Scientist: How does a small binder cover a largely greasy patch that has charged side chains and exposed backbone at its edges? Our target is the putative endonuclease SegE-like GIY-YIG domain-containing protein from Enterobacterales.

Target: MRITKDWEMYNPEQWELTDVDSGNYASFVYIIRFEDGRFYIGMKNVYKRLRDAKKLLSTTQSSDWKKYTGSSTKVNKLIDAGYDYEKSILWCFKTANEAAIVEAALICMFGLLPDNLNKAVMCKARLPLNGAALYGVIQTLIGELQ

Starting minibinder: RRLRLSPAQRRFAAGFELVFEQVFAAHRRRRAGGDDDDDDDDADDGAEFIRQMLEVLRPLAAQLGLPFLFQ

In silico complex, binder last:
């Protein structure tokens, strides 16, 4: 059994950890930060095969998000080698489309830094009708992370 | 814990926010104008948004002397 760090809520006044899988959110955007300053930005669905929290069913299964440490081979190798790290949930979203847009924007902004471990930026998402709100989230996170 | 940015990287961040707003607003206007064909084009929206962002961010990074890590 692999031992992993617990998630931290980056904004604990906005979300408690138990809010993440309360049924109100489909996905979240996260950051993993290593002790040497390297970092990775990603997203994770809270439930298997669920992209919109409104479509949650009694049969919907957890994605096992609590132990998740990202899909990056490099990040997981560093964790397995014993490098100290923190993993933080930055923002919770009702839809995976919203999370994907915010993740891509943050990678575009911070992925040009030499300490960033993201290797590419991709976005497979429909732009949502609430685009002004997502812009506000992105501005907030850019300010909080720097 | 905050990410540490150089002065050039802070200027990039300020430019990024302005570029993002302009690109995102343009996409909202296209949807309001009824150019949207149907609801199965999600990948096209996101990919086009990222392409437009990178086309502007690449020269911004070069202007500020920052390495451009994405191709």

Colleague: The binder brings two helices and their flanking loops. All structures and binding changes here are computed, not measured. Each mutant is compared with the parent, the best design so far.

Scientist: Binder Asp40, in a loop, grazes target Arg126. How would you classify Asp40Glu?

Colleague: Neutral, as predicted, so the parent stays. Glu40 makes no lasting contact, suggesting a peripheral position. Elsewhere, binder Glu17 picks up target Gln139.

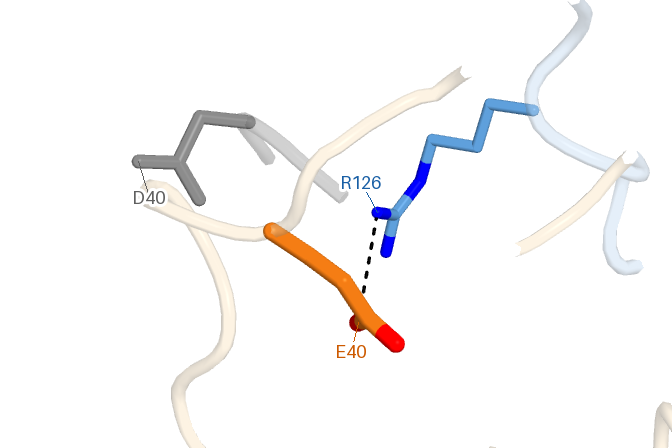
Asp40Glu near Arg126, with the old side chain gray, the new one orange and target residues blue. In every panel, a dashed line is a polar contact in that particular model; only those that persist from model to model count as bonds in the text.

Scientist: Glu21, in the first helix, brushes target Tyr135; Leu54, in the second, rests on target Val121. Does Glu21Tyr with Leu54Ile strengthen or weaken binding?

Colleague: The pair is predicted to weaken it, and leaves the binder's placement uncertain. Tyrosine's bulk or isoleucine's branching might fit poorly, but their effects are inseparable.

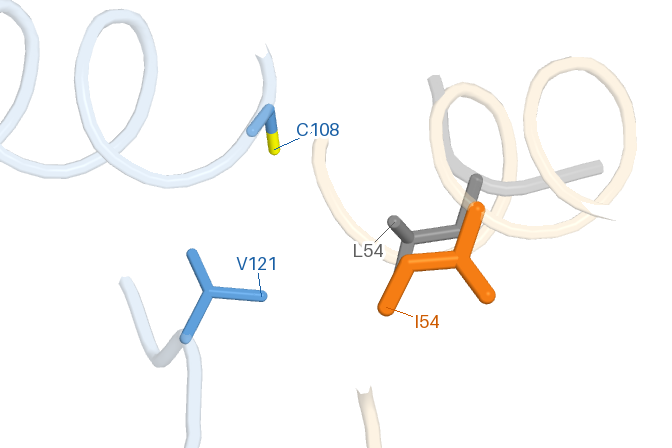
Leu54Ile with target Cys108 and Val121.

Scientist: Leu57, in the second helix, just reaches target Cys108. Is Leu57Met harmful or helpful?

Colleague: Harmful, the prediction suggests. No reliable arrangement emerges; perhaps flexible methionine fills this space less neatly than leucine.

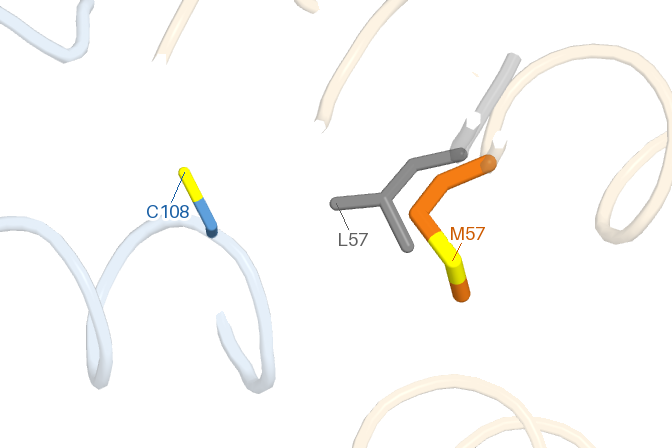
Leu57Met with target Cys108.

Scientist: Phe24, in the first helix, lies against target Leu127 and Gly131, while loop residue Leu69 skims target Gly111. With Phe24Gln and Leu69Val, does the binder hold differently?

Colleague: Yes, its predicted hold is far weaker, with no dependable pose. Losing the ring from a nonpolar surface is a plausible cause, though Leu69Val may contribute.

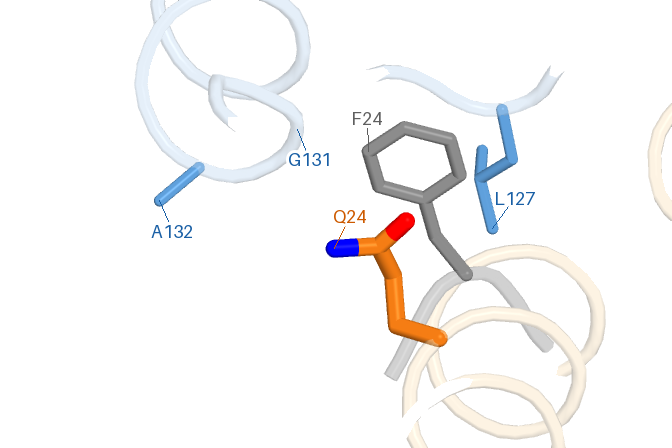
Phe24Gln with target Leu127, Gly131 and Ala132.

Scientist: Arg28, in the first helix, has no stable target contact. Where does Arg28Asp fall?

Colleague: It is predicted to reduce affinity, and the complex becomes uncertain. Contacts don't explain this, though aspartate generally suits helices less well than arginine.

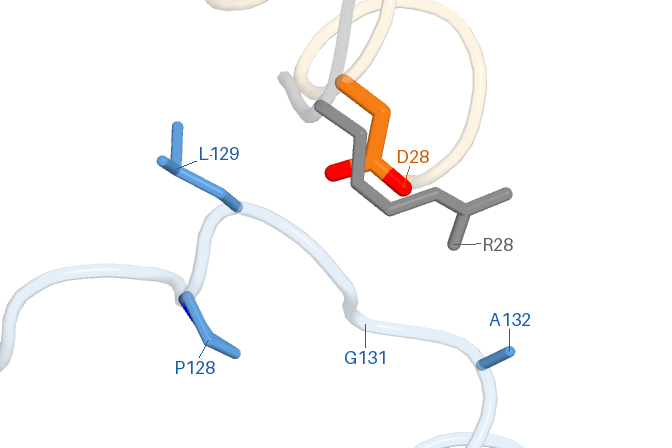
Arg28Asp with target Pro128, Leu129, Gly131 and Ala132.

Scientist: In the terminal loops, Leu3 meets target Phe39, Phe110 and Leu145, and Phe70 meets target Ile107, Gly111 and Lys119 through Val121. Is binding stronger or weaker with Leu3Glu and Phe70Asp?

Colleague: Far weaker in the prediction, with no credible placement. Both put charge against largely nonpolar surfaces, which is probably costly, but neither can be singled out.

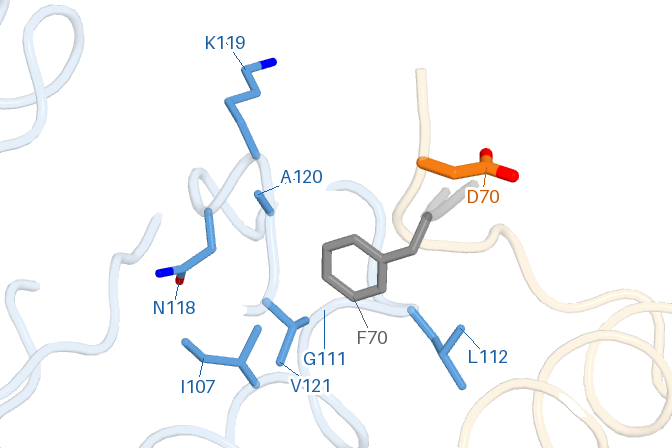
Phe70Asp with target Ile107, Gly111, Leu112 and Asn118 through Val121.

Scientist: Back to Phe24, against target Leu127 and Gly131. Does Phe24Tyr help or harm?

Colleague: It is predicted to help, and becomes the parent. Tyr24 keeps those contacts and hydrogen-bonds to the backbone of target Pro128. The ring likely preserves the fit while the hydroxyl finds a polar partner.

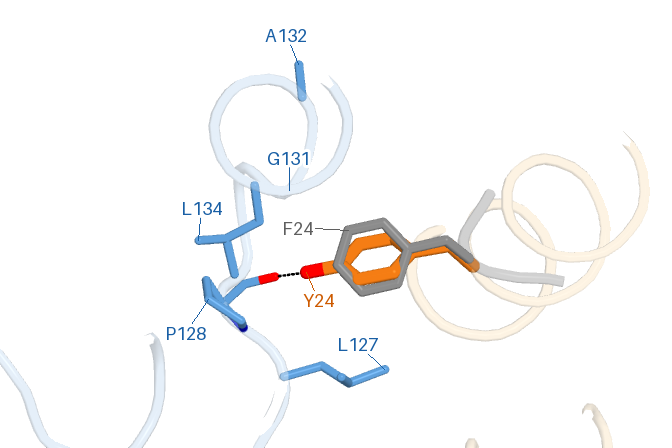
Phe24Tyr with target Leu127, Pro128, Gly131, Ala132 and Leu134.

Scientist: Glu17, in the first helix, has a backbone hydrogen bond with target Tyr135. Does Glu17Asp change the grip?

Colleague: Yes, the modelled grip loosens. That bond survives, while binder Arg1 now sits near the like-charged target Arg33. The cause is unclear; aspartate may be too short or unsettle the helix.

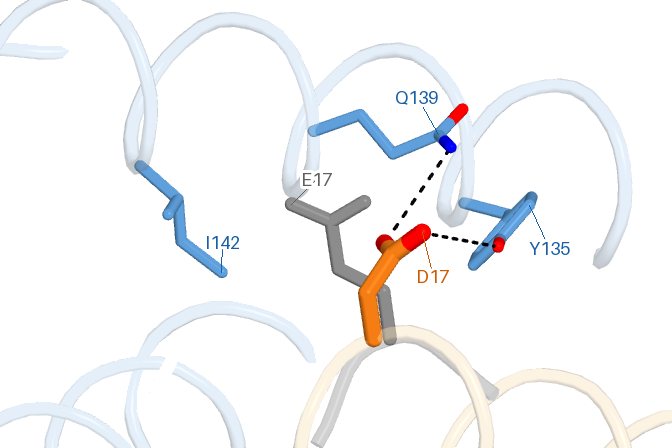
Glu17Asp with target Tyr135, Gln139 and Ile142.

Scientist: Leu3 touches target Phe39, Phe110 and Leu145, and pairs with Leu145 backbone to backbone. How does Leu3Phe rate?

Colleague: Affinity-enhancing, by prediction, so it is carried forward. Phe3 retains all that and reaches target Ile31 and Leu113, probably filling the hydrophobic pocket more fully. Binder Arg2 gains contact with Leu145, while binder Gln9 leaves Leu113.

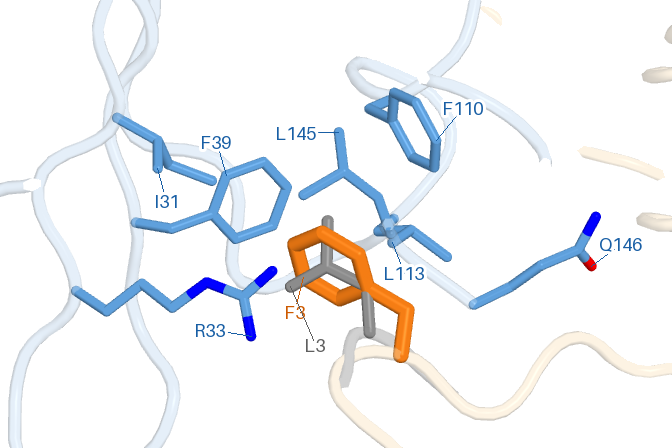
Leu3Phe with target Ile31, Arg33, Phe39, Phe110, Leu113, Leu145 and Gln146.

Scientist: Ala61, in the second helix, lightly touches target Leu112. Would Ala61Met strengthen or weaken binding?

Colleague: It is expected to weaken it greatly, and the pose is unresolved. There may be no room for a long side chain.

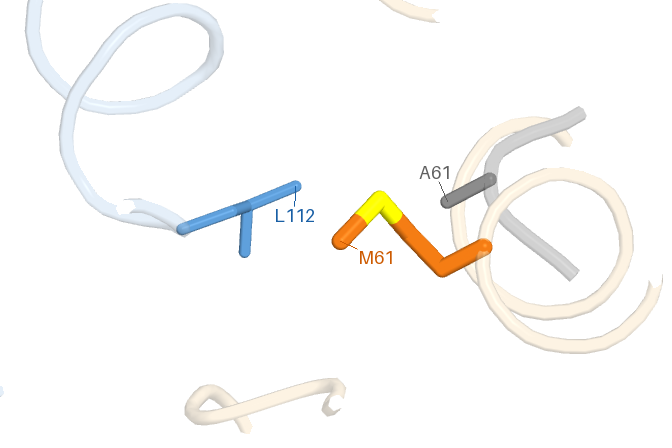
Ala61Met with target Leu112.

Scientist: Leu54 still rests on target Val121. Is Leu54Tyr helpful or harmful?

Colleague: Very harmful, as computed, with no convincing complex. Together with the earlier isoleucine double mutant, this hints that the space suits leucine's particular shape.

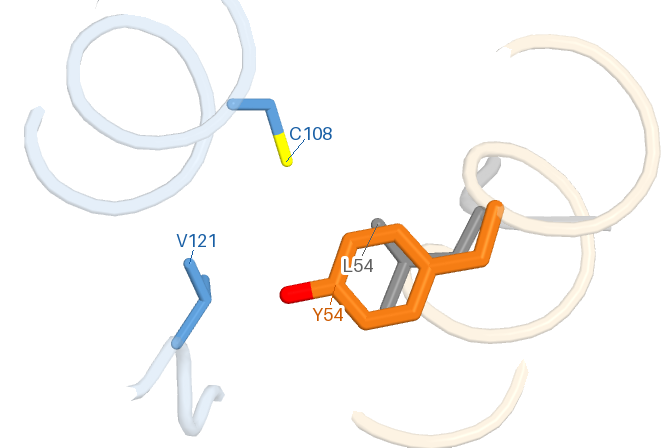
Leu54Tyr with target Cys108 and Val121.

Scientist: Phe16, in the first helix, covers target Ala105, Cys108, Met109 and Ile142. If we swap in Phe16Leu, does the hold change?

Colleague: Yes, it is predicted to lose much of its hold, and has no clear placement. Leucine is hydrophobic too, but presumably too small to span both target helices there.

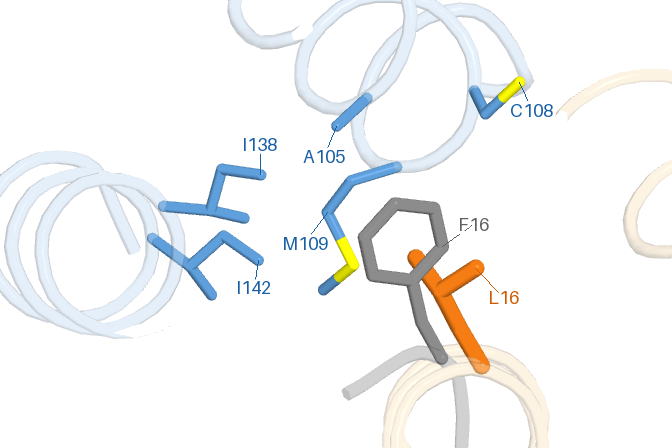
Phe16Leu with target Ala105, Cys108, Met109, Ile138 and Ile142.

Scientist: A turn along, Phe20 contacts target Ile101, Ala105, Tyr135 and Ile138. How do you class Phe20Val?

Colleague: Strongly affinity-reducing in the prediction, without a trustworthy pose. Valine probably leaves a cavity where the ring lay.

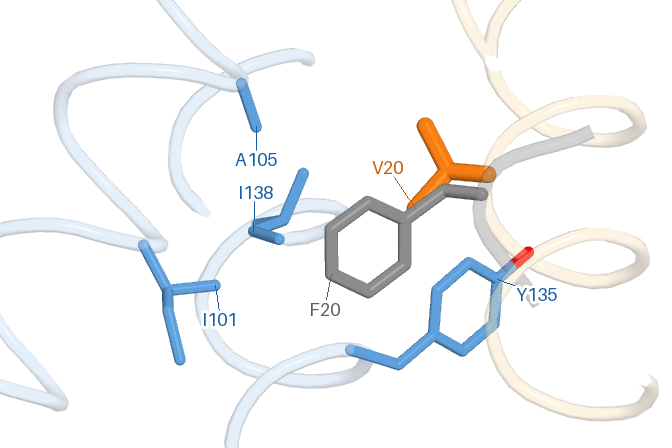
Phe20Val with target Ile101, Ala105, Tyr135 and Ile138.

Scientist: His27 and Phe49, on different binder helices, both touch target Leu127, and Phe49 also meets target Ile101. Do His27Trp and Phe49Val together strengthen or weaken binding?

Colleague: They are predicted to weaken it sharply, leaving the arrangement in doubt. Tryptophan could crowd Leu127, or valine could uncover it; either might be responsible.

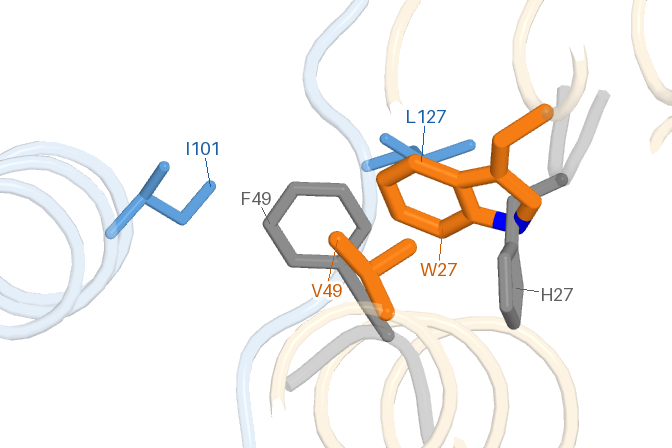
His27Trp and Phe49Val with target Ile101 and Leu127.

Scientist: Arg2, in the opening loop, leans on target Leu145, and Glu17 now touches and hydrogen-bonds to target Gln139. Is Arg2Lys with Glu17Leu harmful or helpful?

Colleague: Helpful, according to the prediction, and both enter the parent. Lys2 contacts target Leu145 and Gln146, Leu17 nestles against target Tyr135, Ile138, Gln139 and Ile142, and binder Arg1 forms a salt bridge with target Glu86. Leucine's nonpolar coverage could outweigh the lost hydrogen bond, but neither mutation can take sole credit.

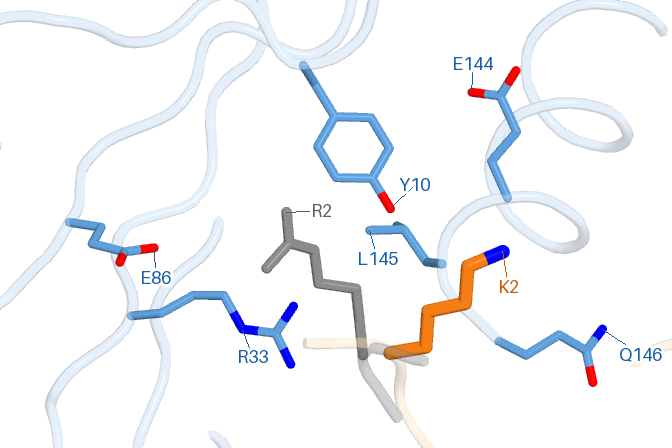
Arg2Lys with target Tyr10, Arg33, Glu86, Glu144, Leu145 and Gln146.

Scientist: Ile50, in the second helix, sits on target Ala104, Val121 and Cys123; loop residue Leu66 grazes target Leu112. Does Ile50Leu with Leu66Gly alter the hold?

Colleague: Yes, the computed hold falls steeply, and no firm pose remains. Altered branching might spoil the fit, glycine might loosen the loop, or both.

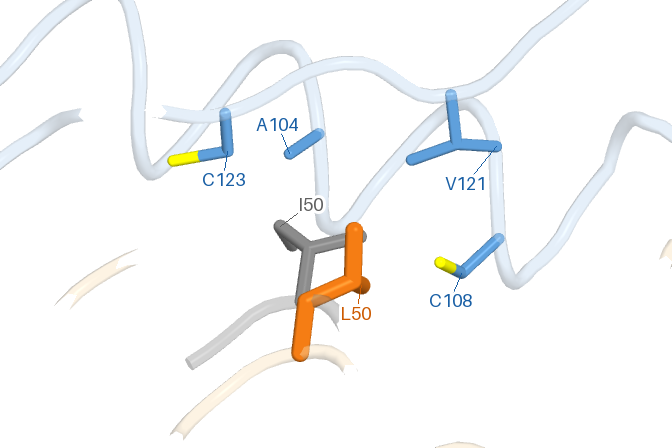
Ile50Leu with target Ala104, Cys108, Val121 and Cys123.

Scientist: Ala43, in the loop between the helices, brushes target Ala125. What class is Ala43Glu?

Colleague: Predicted neutral, so it isn't kept. Glu43 only skims target Arg126. Binder Asp44 gains contacts with target Lys124 and Ala125, and binder Asp45 a backbone bond to Ala125, while the Arg1 salt bridge to Glu86 disappears. These shifts may cancel.

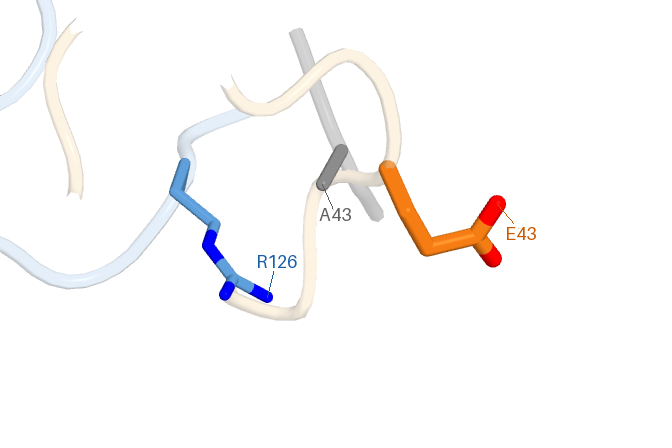
Ala43Glu with target Arg126.

Scientist: Arg28 now lies against target Leu129. Does Arg28Ile strengthen or weaken binding?

Colleague: It is predicted to weaken it severely, with no reliable placement. Since aspartate also fared badly, arginine's reach, positive charge or helix preference may matter.

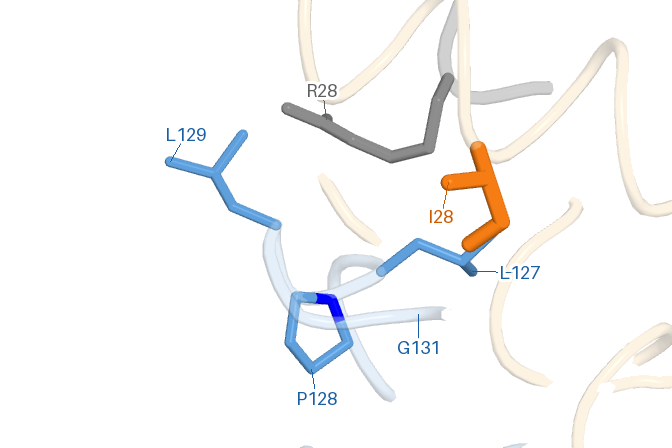
Arg28Ile laid onto the parent's pose, with target Leu127, Pro128, Leu129 and Gly131.

Scientist: Which design comes out best overall?

Colleague: The one carrying Arg2Lys, Leu3Phe, Glu17Leu and Phe24Tyr. Its interface is modelled with confidence, and it is predicted to bind far better than the start.

Final sequence: RKFRLSPAQRRFAAGFLLVFEQVYAAHRRRRAGGDDDDDDDDADDGAEFIRQMLEVLRPLAAQLGLPFLFQ

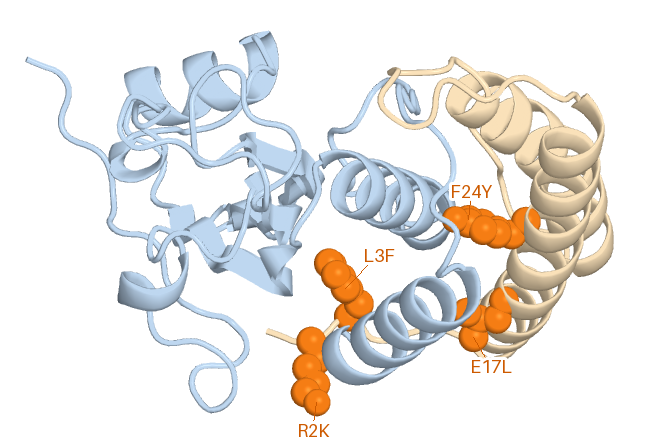
The final complex, target pale blue and binder pale orange, with side chains that differ from the start as orange spheres.

Scientist: So what does this target want from a binder?

Colleague: The predictions favor broad, closely fitted hydrophobic contact. Binder Phe16 and Phe20 supply large rings against the target's helices, Phe3 fills the pocket by target Phe39 and Phe110, and Tyr24 combines packing with a hydrogen bond to target backbone. Leu17, favored together with Lys2, extends that surface.

On the binder's second helix, Leu54 and Leu57 seem best retained, and backbone bonds from Gly46 and Ala47 meet target Ala125 and Cys123. Binder Phe49, Ile50 and Phe70 also cover nonpolar surface, though the evidence for each comes from double mutants.

The predictions argue against shrinking the central rings, adding bulk at binder positions 54 and 61, putting aspartate at 17, trading Arg28 for aspartate or isoleucine, and probably placing charge in the terminal anchors. Glutamate at loop position 40 or 43 offers no clear predicted gain.